Tuning an Antibody Fv Against Thioredoxin from Ditylenchus dipsaci

The target was thioredoxin from the nematode Ditylenchus dipsaci, a member of a family of small redox proteins with a conserved Cys-Gly-Pro-Cys motif. The binder was an antibody Fv, with a heavy chain variable domain (HC) and a light chain variable domain (LC). Both the structures and the binding outcomes described here were computed from models of the complex, not measured.

Target sequence: MVVLEPKDTDEFEKILKNASKSKQMVVVDFFATWCGPCRMMGPKFHKMAEQYAEMIFVKLDVEEHEELVGEYDVKVMPTFVFIKNNDQVEMIEGNNEADLRAALEKHHK

Starting design, HC then LC: VH: QVQLQQPGAELVKPGASVKLSCKASGYTFTGRNMNWVKQRPGQGLEWIGNINPKFGTTNYNEKFKRKATLTVDTSSSTAYMQLSSLTSDDSAVYYCVRLVQGEGVYFYWGQGTLVTVSA VL: DIVMTQAAPSVSVTPGESVSISCRSSKSFLEGGRISFLYWFLQRPGQSPQLLIYRISNRASGVPDRFSGSGSGTAFTLRISRVEAEDVGVYYCLQRLGGLYTFGAGTKLELK

Structure prediction before any mutation:
């Protein structure tokens, strides 16, 4: 499964609903194209999606998703949010690759 | 269609508390932030804070941290704002407001509740 | 902690002419990777505020193209060309930064 890019909140909610039915973790990358640290983490996030194929990887451009930025209380970029059964279970702020990988391993399975 | 229903007016005494309601319809209430805004007669807009009904997350303007308390009742799709220790400075219209992202950005405003603090 | 300044409390304009309304933030959005959004609203007498511009320069649905927004960093401008009577009201900028929203004090537009 490649990294998903829903166009709006309704599409994102459908992803969450389907993932909940399949008991899959959703990992969200909140980014902006003008954000240098986001551009550095983007390729790594894509590789992680290949490594953790059982999880659903989503990226959200903050400029196109102001509602979701507010709903998940996202303040800085990049921010990575882990969602299981429609509940936020982890938030990692900044380009903290080590923390992101640790969270992926923690929730793997 | 998003609708935010607020009572039109509340008359309260100084020193008391009031709990303002905002009943939402036309969308899934859980998971959607609700914002509150104050406007004194003839004056500007002030953002008070918001609450996410699903996560319970709140953000407050520092000016209102000791004045306002935001809560929700998900079973009735209703957001609440309690204002405490009321003074004449609290006399204002209070709006609930929701931001929506679809094909662009939309703000949906309740009609506002006029709070009058009078002896 | 964030202050949004609209230096002009009012502006007067002749119908059919253009006007600009300014808004300045006390903090730059360009540092620290913080997420910031800037909006412009019009509040006509007796009405709820109406969104005109989001994300600095994007017109909201149904807003005429004679409204435009620009700016960066700490300085932002709303421009209204060919001003009409229906444009009378108070214009507010609004910033979201760090999960908090802050309004400017408003600029009243009046016709000459």
């Amino acid at each position: 499964m490649v990294v998903l890019e829903p166009k709006d909140t309704d599409e994102f909610e459908k992803i969450l609903k389907n993932a909940s039915k399949s008991k899959q973790m959703v990992v969200v990358d909140f980014f902006a194209t003008w954000c240098g640290p986001c551009r550095m983490m983007g390729p790594k996030f894509h590789k992680m999606a290949e490594q953790y194929a059982e999880m659903i990887f989503v990226k959200l451009d903050v400029e196109e998703h102001e509602e979701l930025v507010g709903e998940y209380d996202v303040k800085v970029m990049p921010t990575f949010v882990f969602i299981k059964n429609n509940d936020q279970v982890e938030m990692i702020e900044g380009n903290n690759e080590a923390d992101l990988r640790a969270a992926l391993e923690k929730h793997h399975k | 269609q998003v609708q935010l229903q607020q009572p039109g007016a509340e008359l309260v005494k100084p020193g008391a508390s009031v709990k303002l309601s905002c009943k939402a319809s036309g969308y899934t209430f859980t998971g959607r932030n609700m914002n509150w805004v104050k406007q004194r007669p003839g004056q500007g807009l002030e953002w008070i804070g918001n609450i996410n009904p699903k996560f319970g997350t709140t953000n407050y303007n520092e000016k209102f941290k000791r004045k306002a308390t935001l809560t929700v009742d998900t079973s009735s799709s209703t957001a609440y704002m309690q204002l405490s220790s009321l003074t004449s400075d609290d006399s204002a219209v209070y709006y609930c407001v929701r931001l929506v992202q679809g094909e662009g950005v939309y703000f949906y405003w309740g009609q506002g509740t006029l709070v009058t603090v009078s002896a | 902690d964030i202050v949004m300044t609209q230096a002009a409390p009012s502006v007067s304009v002749t119908p059919g002419e253009s006007v600009s309304i300014s808004c300045r933030s006390s903090k730059s959005f360009l540092e620290g990777g913080r997420i910031s959004f800037l909006y412009w609203f019009l509040q006509r007498p007796g009405q709820s505020p109406q969104l005109l511009i989001y994300r600095i320069s994007n017109r909201a649905s149904g807003v005429p193209d004679r409204f435009s927004g620009s700016g960066s960093g700490t300085a932002f401008t709303l421009r209204i060309s060919r001003v009409e009577a229906e444009d009378v009201g108070v214009y507010y900028c609004l910033q979201r930064l760090g999960g908090l929203y802050t309004f400017g004090a408003g600029t009243k537009l009046e016709l000459k």

Residues are numbered sequentially along each chain. In the starting model, the Fv sat on a surface of the target that is acidic on one side and greasy on the other. HC Arg32 formed salt bridges with target Glu13, Glu67 and Glu71, while HC Leu99 and Gln101 lay along Glu66 and Glu67. HC Phe55 covered Tyr72 and Gln88. On the light chain side, Ile35 and Phe37 rested among Val62, Val69, Val74 and Val76 of the target, and LC Tyr39 and Arg55 reached Glu66, Glu63 and Glu64. Each trial below was made on the running best, which at first was this starting design.

Trial 1. The substitution was HC p.Phe55Ile, in CDR-H2. The phenylalanine had lain against target Tyr72 and Gln88. Engagement of the target by the HC p.Phe55Ile variant was predicted to wane, and the starting design remained the running best. In the model, Ile55 kept no lasting contact with the target, and LC Arg96 lost its hydrogen bond to the backbone of Val74. The smaller, non-aromatic side chain probably could not cover Tyr72 as phenylalanine had.

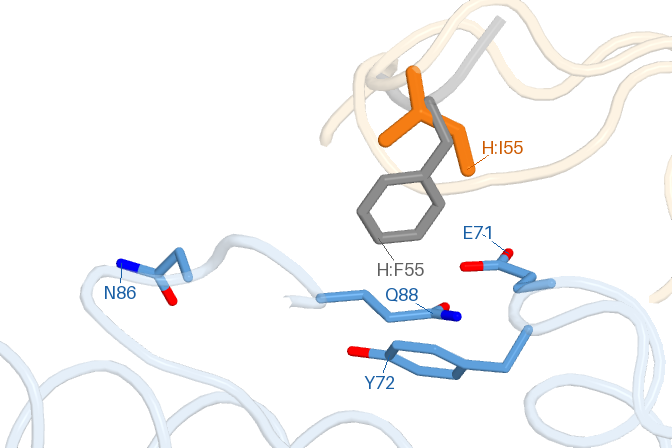
HC p.Phe55Ile near target Glu71, Tyr72, Asn86 and Gln88, with the old side chain in gray, the new one in orange and the target's residues in blue. These views use one predicted model apiece and draw its polar contacts as dashes; the discussion ignores those that don't recur across predictions.

Trial 2. The substitution was HC p.Arg32Leu, in CDR-H1. The arginine had made salt bridges with target Glu13, Glu67 and Glu71. Following HC p.Arg32Leu, predicted binding to the target was greatly reduced, and the running best did not change. The modeling gave no trustworthy placement for Leu32, so its contacts cannot be read. The likely reason is charge: leucine has none to offer three glutamates.

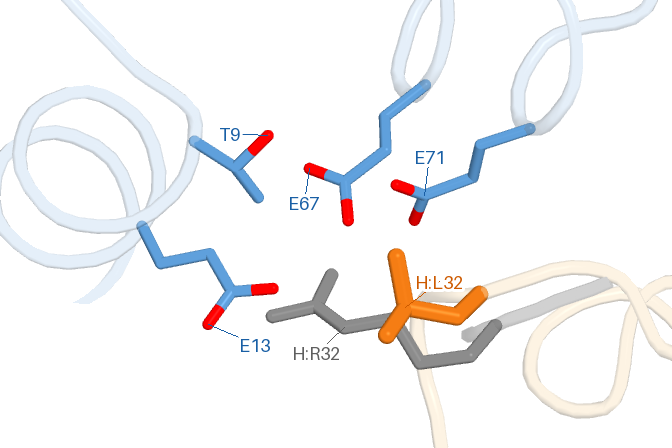
HC p.Arg32Leu near target Thr9, Glu13, Glu67 and Glu71.

Trial 3. The substitution was HC p.Leu99Asp, in CDR-H3. The leucine had rested on target Glu66 and Glu67. By prediction, the binder with HC p.Leu99Asp should bind the target far less avidly than the running best, which was again retained. Asp99 could not be placed reliably. A negative side chain facing two glutamates would be expected to meet repulsion.

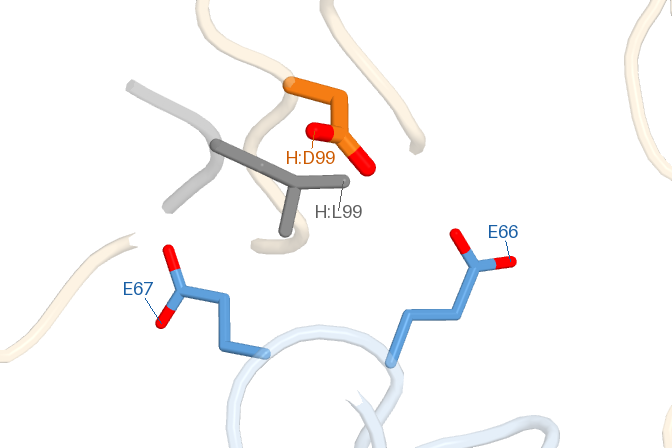
HC p.Leu99Asp near target Glu66 and Glu67.

Trial 4. Three substitutions were made together: HC p.Phe29His in CDR-H1, HC p.Asn52Gln in CDR-H2 and LC p.Ile35Phe in CDR-L1. HC Phe29 had made no steady contact, and the side chain of HC Asn52 had hydrogen-bonded to the backbone of target Glu71. LC Ile35 had lain among Val62, Val69, Val74, Lys75, Val76 and Met77, with a backbone hydrogen bond to Lys75. For the triple variant, the interface with the target was predicted to bind better, and this variant became the running best. His29 now lay against Thr9 and Glu13, Gln52 rested on Glu71, and Phe35 kept its predecessor's greasy neighbors while also reaching Trp34. In exchange, HC Arg32 lost its salt bridges with Glu13 and Glu71, and HC Arg98 lost its own with Glu67. The larger aromatic ring at LC 35 may have filled the greasy surface more fully, but the trial cannot divide the credit.

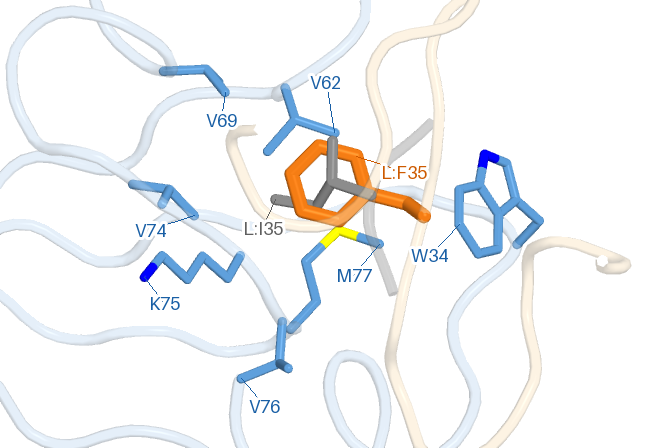
LC p.Ile35Phe near target Trp34, Val62, Val69, Val74, Lys75, Val76 and Met77.

Trial 5. The substitutions were LC p.Arg34Ser in CDR-L1 and LC p.Gly98Val in CDR-L3. Arg34 had only grazed target Lys75 and Val76, and Gly98 had only grazed Lys75. Taken together, the pair appeared in the prediction to favor binding, and the double variant became the running best. Both new residues still touched the target lightly, Ser34 now also brushing Trp34. Elsewhere, HC Gln52 came to rest on Asp73 and HC Asn59 gained a hydrogen bond to Lys75. Removing a positive arginine from beside a positive lysine may have helped, though valine's share is unknown.

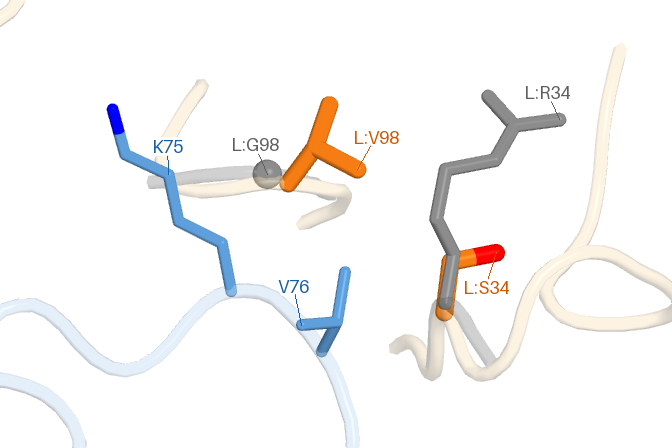
LC p.Arg34Ser and LC p.Gly98Val near target Lys75 and Val76.

Trial 6. The substitution was LC p.Gly99Phe, in CDR-L3. The glycine had lightly touched target Lys75. LC p.Gly99Phe, applied to this binder, was predicted to yield a much looser binder of the target, and the running best stood. No dependable position emerged for Phe99. Its bulk, where there had been no side chain at all, was probably hard to accommodate.

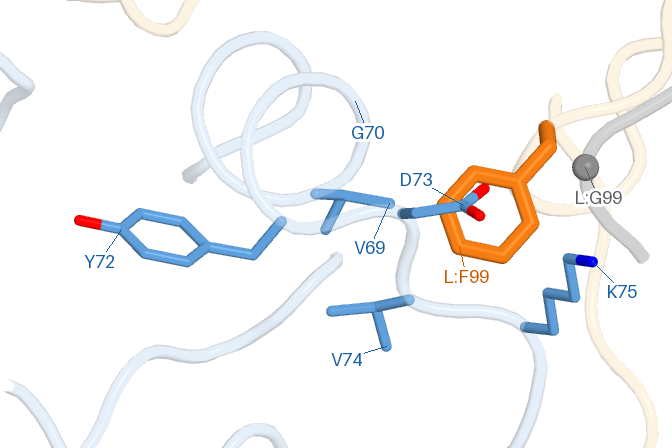
LC p.Gly99Phe near target Val69, Gly70, Tyr72, Asp73, Val74 and Lys75, with the variant laid onto the earlier design's pose.

Trial 7. The substitutions were HC p.Lys54Leu, LC p.Phe37Trp and LC p.Arg96Tyr. The side chain of HC Lys54 had hydrogen-bonded to the backbone of target Asn86 and lain against Asn86 and Asp87. LC Phe37 had touched Val62, Glu66 and Val69, and the side chain of LC Arg96 had hydrogen-bonded to the backbone of Val74. Engagement of the target by the triple variant was predicted to wane sharply, so the running best was kept. Leu54 merely skimmed the surface, Trp37 lost Val62, and Tyr96 preserved the bond to Val74. Leucine cannot replace lysine's hydrogen bond, but the loss cannot be assigned to any one substitution.

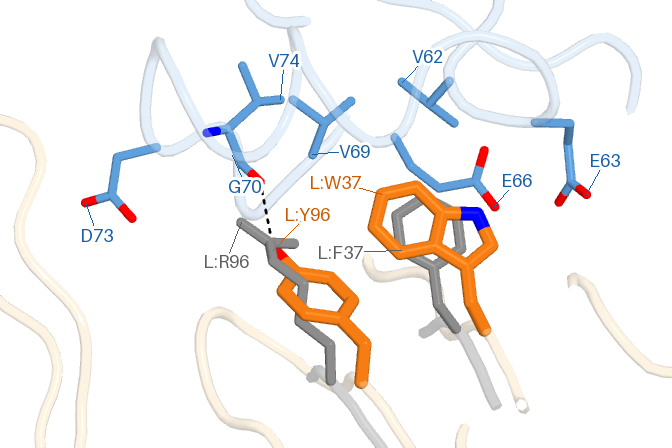
LC p.Phe37Trp and LC p.Arg96Tyr near target Val62, Glu63, Glu66, Val69, Gly70, Asp73 and Val74.

Trial 8. The substitutions were HC p.Asn33His, HC p.Lys54Tyr and HC p.Val100Tyr. Asn33 had contacted target Gly70, its side chain hydrogen-bonding to the backbone there, and had made a backbone hydrogen bond to Glu71. Lys54 had held Asn86 and rested on Asp87, while Val100 had just reached Glu67. Following these substitutions, predicted binding to the target was greatly reduced, and the running best was unchanged. None of the new side chains was placed with confidence, so the model does not show which of them did the harm.

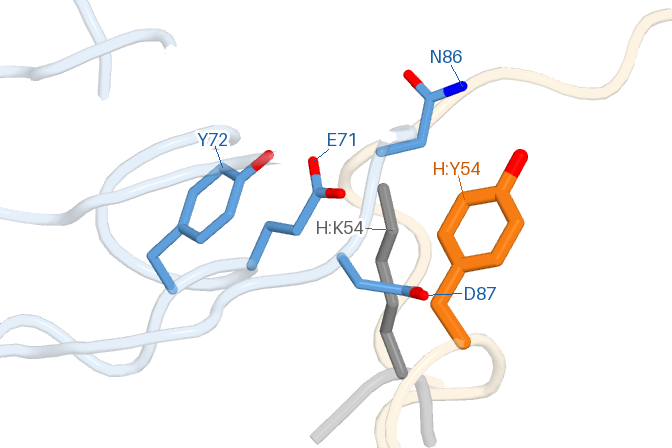
HC p.Lys54Tyr near target Glu71, Tyr72, Asn86 and Asp87.

Trial 9. The substitutions were HC p.His29Phe and HC p.Arg32Lys, both in CDR-H1. His29 had lain against target Thr9 and Glu13 and hydrogen-bonded to Asp10, while Arg32 had only brushed Glu71. By prediction, the binder with both substitutions should bind the target far less avidly than the running best, which therefore stayed in place. The whole pose shifted, and neither Phe29 nor Lys32 held a steady contact. Phenylalanine cannot form histidine's side-chain hydrogen bond, which may be part of the reason, but the two changes were not separated.

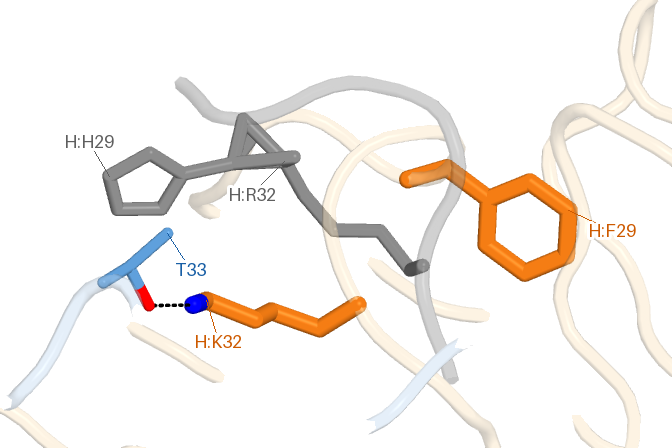
HC p.His29Phe and HC p.Arg32Lys with target Thr33 drawn, the old binder laid onto the new pose.

Trial 10. The substitutions were LC p.Tyr39Ala in CDR-L1, LC p.Tyr54Met in the framework and LC p.Val98Pro in CDR-L3. Tyr39 had hydrogen-bonded to target Glu66 and lain against it, Tyr54 had grazed the same glutamate, and Val98 had grazed Lys75. For the triple variant, the interface with the target was predicted to bind far worse, and the running best held. Pro98 settled on Val74 and Lys75, and LC Arg96 gained a salt bridge with Glu66, but Ala39 and Met54 made no steady contact. Alanine's inability to replace tyrosine's hydrogen bond is a plausible contributor, not a proven one.

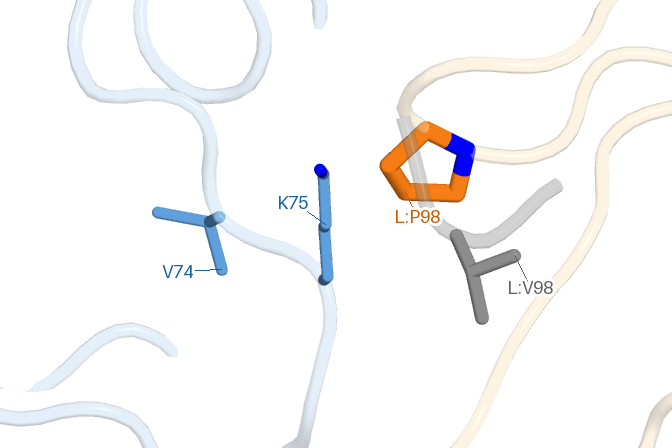
LC p.Val98Pro near target Val74 and Lys75.

Trial 11. The substitutions were HC p.Phe55Pro, HC p.Val100Leu and LC p.Gly99Arg. Phe55 had covered target Tyr72 and Gln88, Val100 had skimmed Glu67, and Gly99 had skimmed Lys75. Taken together, the three appeared in the prediction to disfavor binding strongly, leaving the running best as it was. Arg99 reached Gly70, Glu71 and Asp73, and HC Arg32 regained salt bridges with Glu13 and Glu67. However, Pro55 touched nothing steadily and HC Lys54 lost its hold on Asn86. The loss of the aromatic ring at HC 55 may have outweighed the gains, although the combination hides each part's effect.

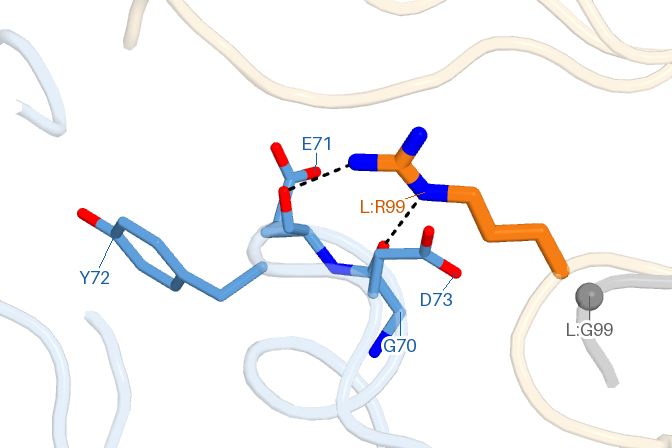
LC p.Gly99Arg near target Gly70, Glu71, Tyr72 and Asp73, with the old binder laid onto the new pose.

Trial 12. The substitutions were HC p.Phe55Trp and LC p.Phe37Tyr. Phe55 had rested on target Tyr72 and Gln88, and Phe37 on Val62, Glu66 and Val69. The pair, applied to this binder, was predicted to yield a far looser binder of the target, and the running best was not replaced. Trp55 lay against Glu71 and Tyr72 but left Gln88. Tyr37 hydrogen-bonded to the backbone of Val62 and kept Glu66, but lost Val69. A polar hydroxyl may suit this greasy spot poorly, yet the pair leaves the cause open.

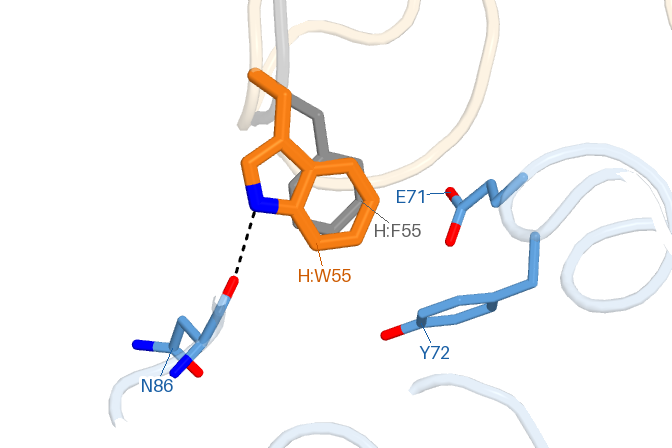
HC p.Phe55Trp near target Glu71, Tyr72 and Asn86, with the old binder laid onto the new pose.

Trial 13. The substitutions were HC p.Asn33Gly, HC p.Leu99Ile and LC p.Phe29Tyr. Asn33 had bonded to target Gly70 and Glu71, Leu99 had rested on Glu66 and Glu67, and LC Phe29 had lain against Trp34. Engagement of the target by the triple variant was predicted to wane severely, and the running best remained. Gly33 and Tyr29 had no lasting contact, and Ile99 only grazed Glu67, though HC Arg32 recovered a salt bridge with Glu67. Glycine has no side chain to hydrogen-bond to Gly70, which may explain some of the loss.

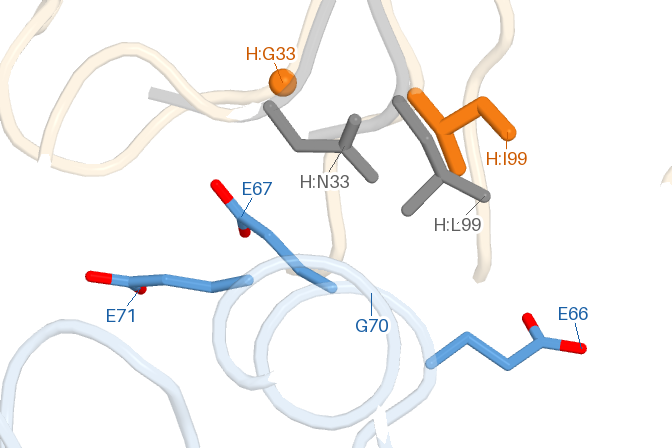
HC p.Asn33Gly and HC p.Leu99Ile near target Glu66, Glu67, Gly70 and Glu71.

Trial 14. The substitution was HC p.Phe55Ile, the same as in Trial 1 but now on a binder altered at other positions. The phenylalanine had again lain against target Tyr72 and Gln88. Following HC p.Phe55Ile, predicted binding to the target was enhanced, and the variant became the running best. This time Ile55 rested on Tyr72, Asp73 and Gln88, and HC Thr57 gained a hydrogen bond to Asp73, although HC Lys54 lost Asn86. The altered surroundings probably let the smaller side chain settle, but the contacts do not reveal which earlier change mattered.

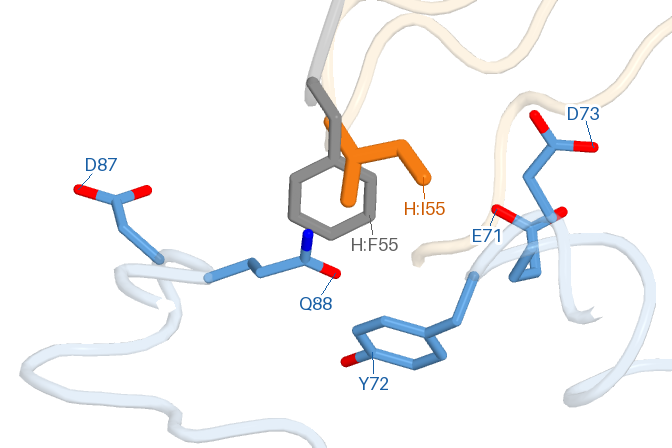
HC p.Phe55Ile near target Glu71, Tyr72, Asp73, Asp87 and Gln88.

Trial 15. The substitution was LC p.Phe37Asn, in CDR-L1. The phenylalanine had lain against target Val62, Glu66 and Val69. By prediction, the binder with LC p.Phe37Asn should bind the target far less avidly than the running best, which was retained. Asn37 had no reliable position in the model. A small polar side chain is a poor substitute for an aromatic ring between two valines, the likeliest reason here.

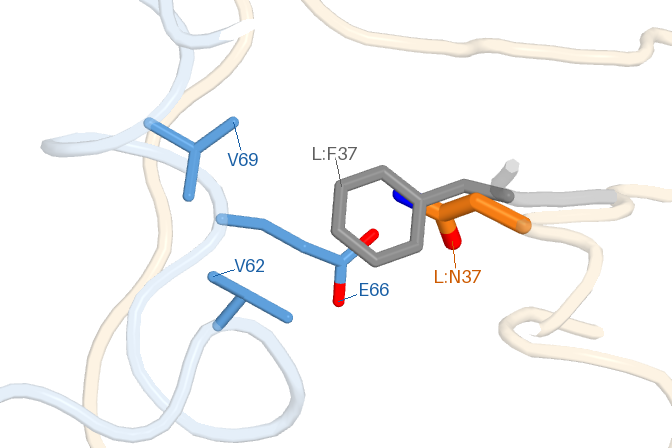
LC p.Phe37Asn near target Val62, Glu66 and Val69, with the variant laid onto the earlier design's pose.

Trial 16. The substitutions were HC p.Val105Lys in CDR-H3 and LC p.Phe37Met. Val105 had rested on target Glu66, and Phe37 on Val62, Glu66 and Val69. For the double variant, the interface with the target was predicted to bind far worse, and the running best was kept. Lys105 still lay against Glu66, but Met37 touched only Glu66, and HC His29 lost its contacts with Glu67. Methionine is nonpolar but lacks an aromatic ring, which may matter, though lysine's part was not isolated.

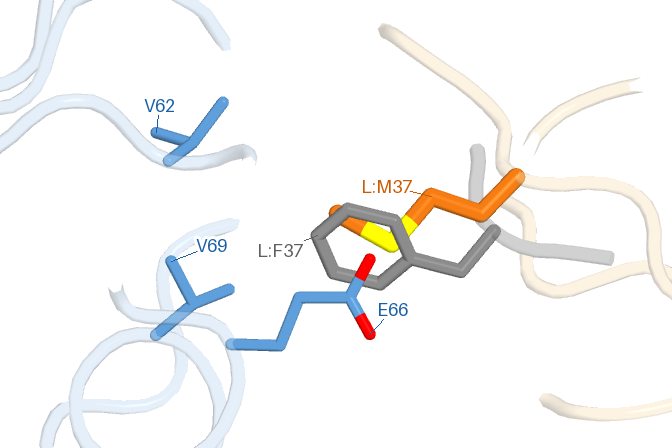
LC p.Phe37Met near target Val62, Glu66 and Val69.

Trial 17. The substitutions were HC p.Asn59Tyr, LC p.Phe37His and LC p.Val98Trp. Asn59 had hydrogen-bonded to target Asp73 and Lys75, Phe37 had covered Val62, Glu66 and Val69, and Val98 had grazed Lys75. Taken together, the three appeared in the prediction to disfavor binding strongly, and the running best did not change. No new side chain could be located with confidence, so the model offers no contact-based explanation.

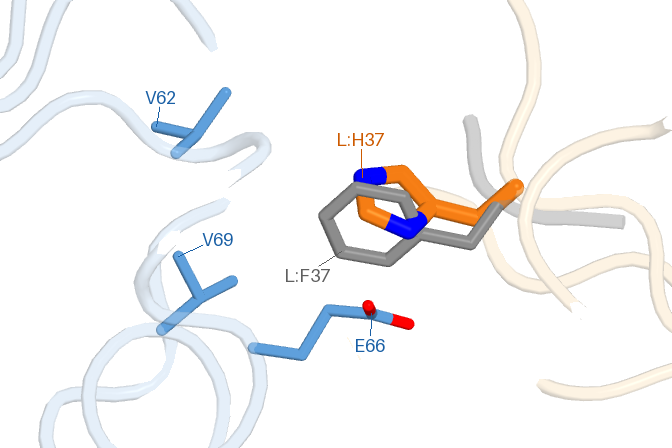
LC p.Phe37His near target Val62, Glu66 and Val69, with the variant laid onto the earlier design's pose.

The overall best was therefore the variant from Trial 14, predicted to bind far better than the starting design. It carried HC p.Phe29His, p.Asn52Gln and p.Phe55Ile, with LC p.Arg34Ser, p.Ile35Phe and p.Gly98Val.

Final design, HC then LC: VH: QVQLQQPGAELVKPGASVKLSCKASGYTHTGRNMNWVKQRPGQGLEWIGNIQPKIGTTNYNEKFKRKATLTVDTSSSTAYMQLSSLTSDDSAVYYCVRLVQGEGVYFYWGQGTLVTVSA VL: DIVMTQAAPSVSVTPGESVSISCRSSKSFLEGGSFSFLYWFLQRPGQSPQLLIYRISNRASGVPDRFSGSGSGTAFTLRISRVEAEDVGVYYCLQRLVGLYTFGAGTKLELK

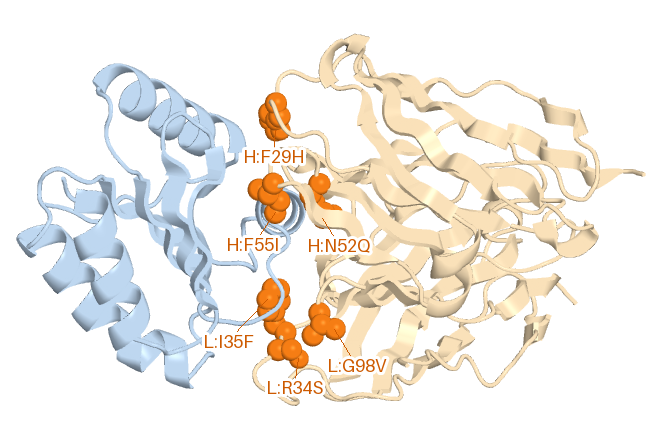
The whole final complex, with the target in pale blue, the binder in pale orange and the side chains that differ from the start as orange spheres.

What this target wants from a binder, as far as the predictions show, begins with a greasy, aromatic light chain anchor. They favor phenylalanine at LC 37, against Val62, Glu66 and Val69: tryptophan, tyrosine, asparagine, methionine and histidine all accompanied large losses, though only asparagine was tried alone. Phenylalanine at LC 35, spread from Trp34 to Met77, is also favored, but it arrived with two other changes.

The acidic side, formed by Asp10, Glu13, Glu66, Glu67 and Glu71, calls for side chains that tolerate or answer negative charge. Leucine at HC 99 is favored; aspartate there was strongly disfavored on its own, and isoleucine fell within a losing group. Arginine at HC 32 is favored over leucine, tested alone, and perhaps over lysine. Its role is less clear in the final model, where it holds Glu71 through its backbone. Histidine at HC 29, asparagine at HC 33 and tyrosine at LC 39 supply hydrogen bonds in this region, and replacing them featured only in losing combinations.

At HC 55, the best choice depends on the surroundings: isoleucine was disfavored in the starting design and favored later, while proline and tryptophan appeared only in losing groups. Glycine is the safest choice at LC 99, since phenylalanine alone was strongly disfavored and arginine did not rescue its group. Valine at LC 98 came in with a favorable pair, whereas proline and tryptophan there were part of losing sets. Above all, the predictions advise against putting negative charge beside the glutamates, bulk at LC 99, or anything but phenylalanine at LC 37.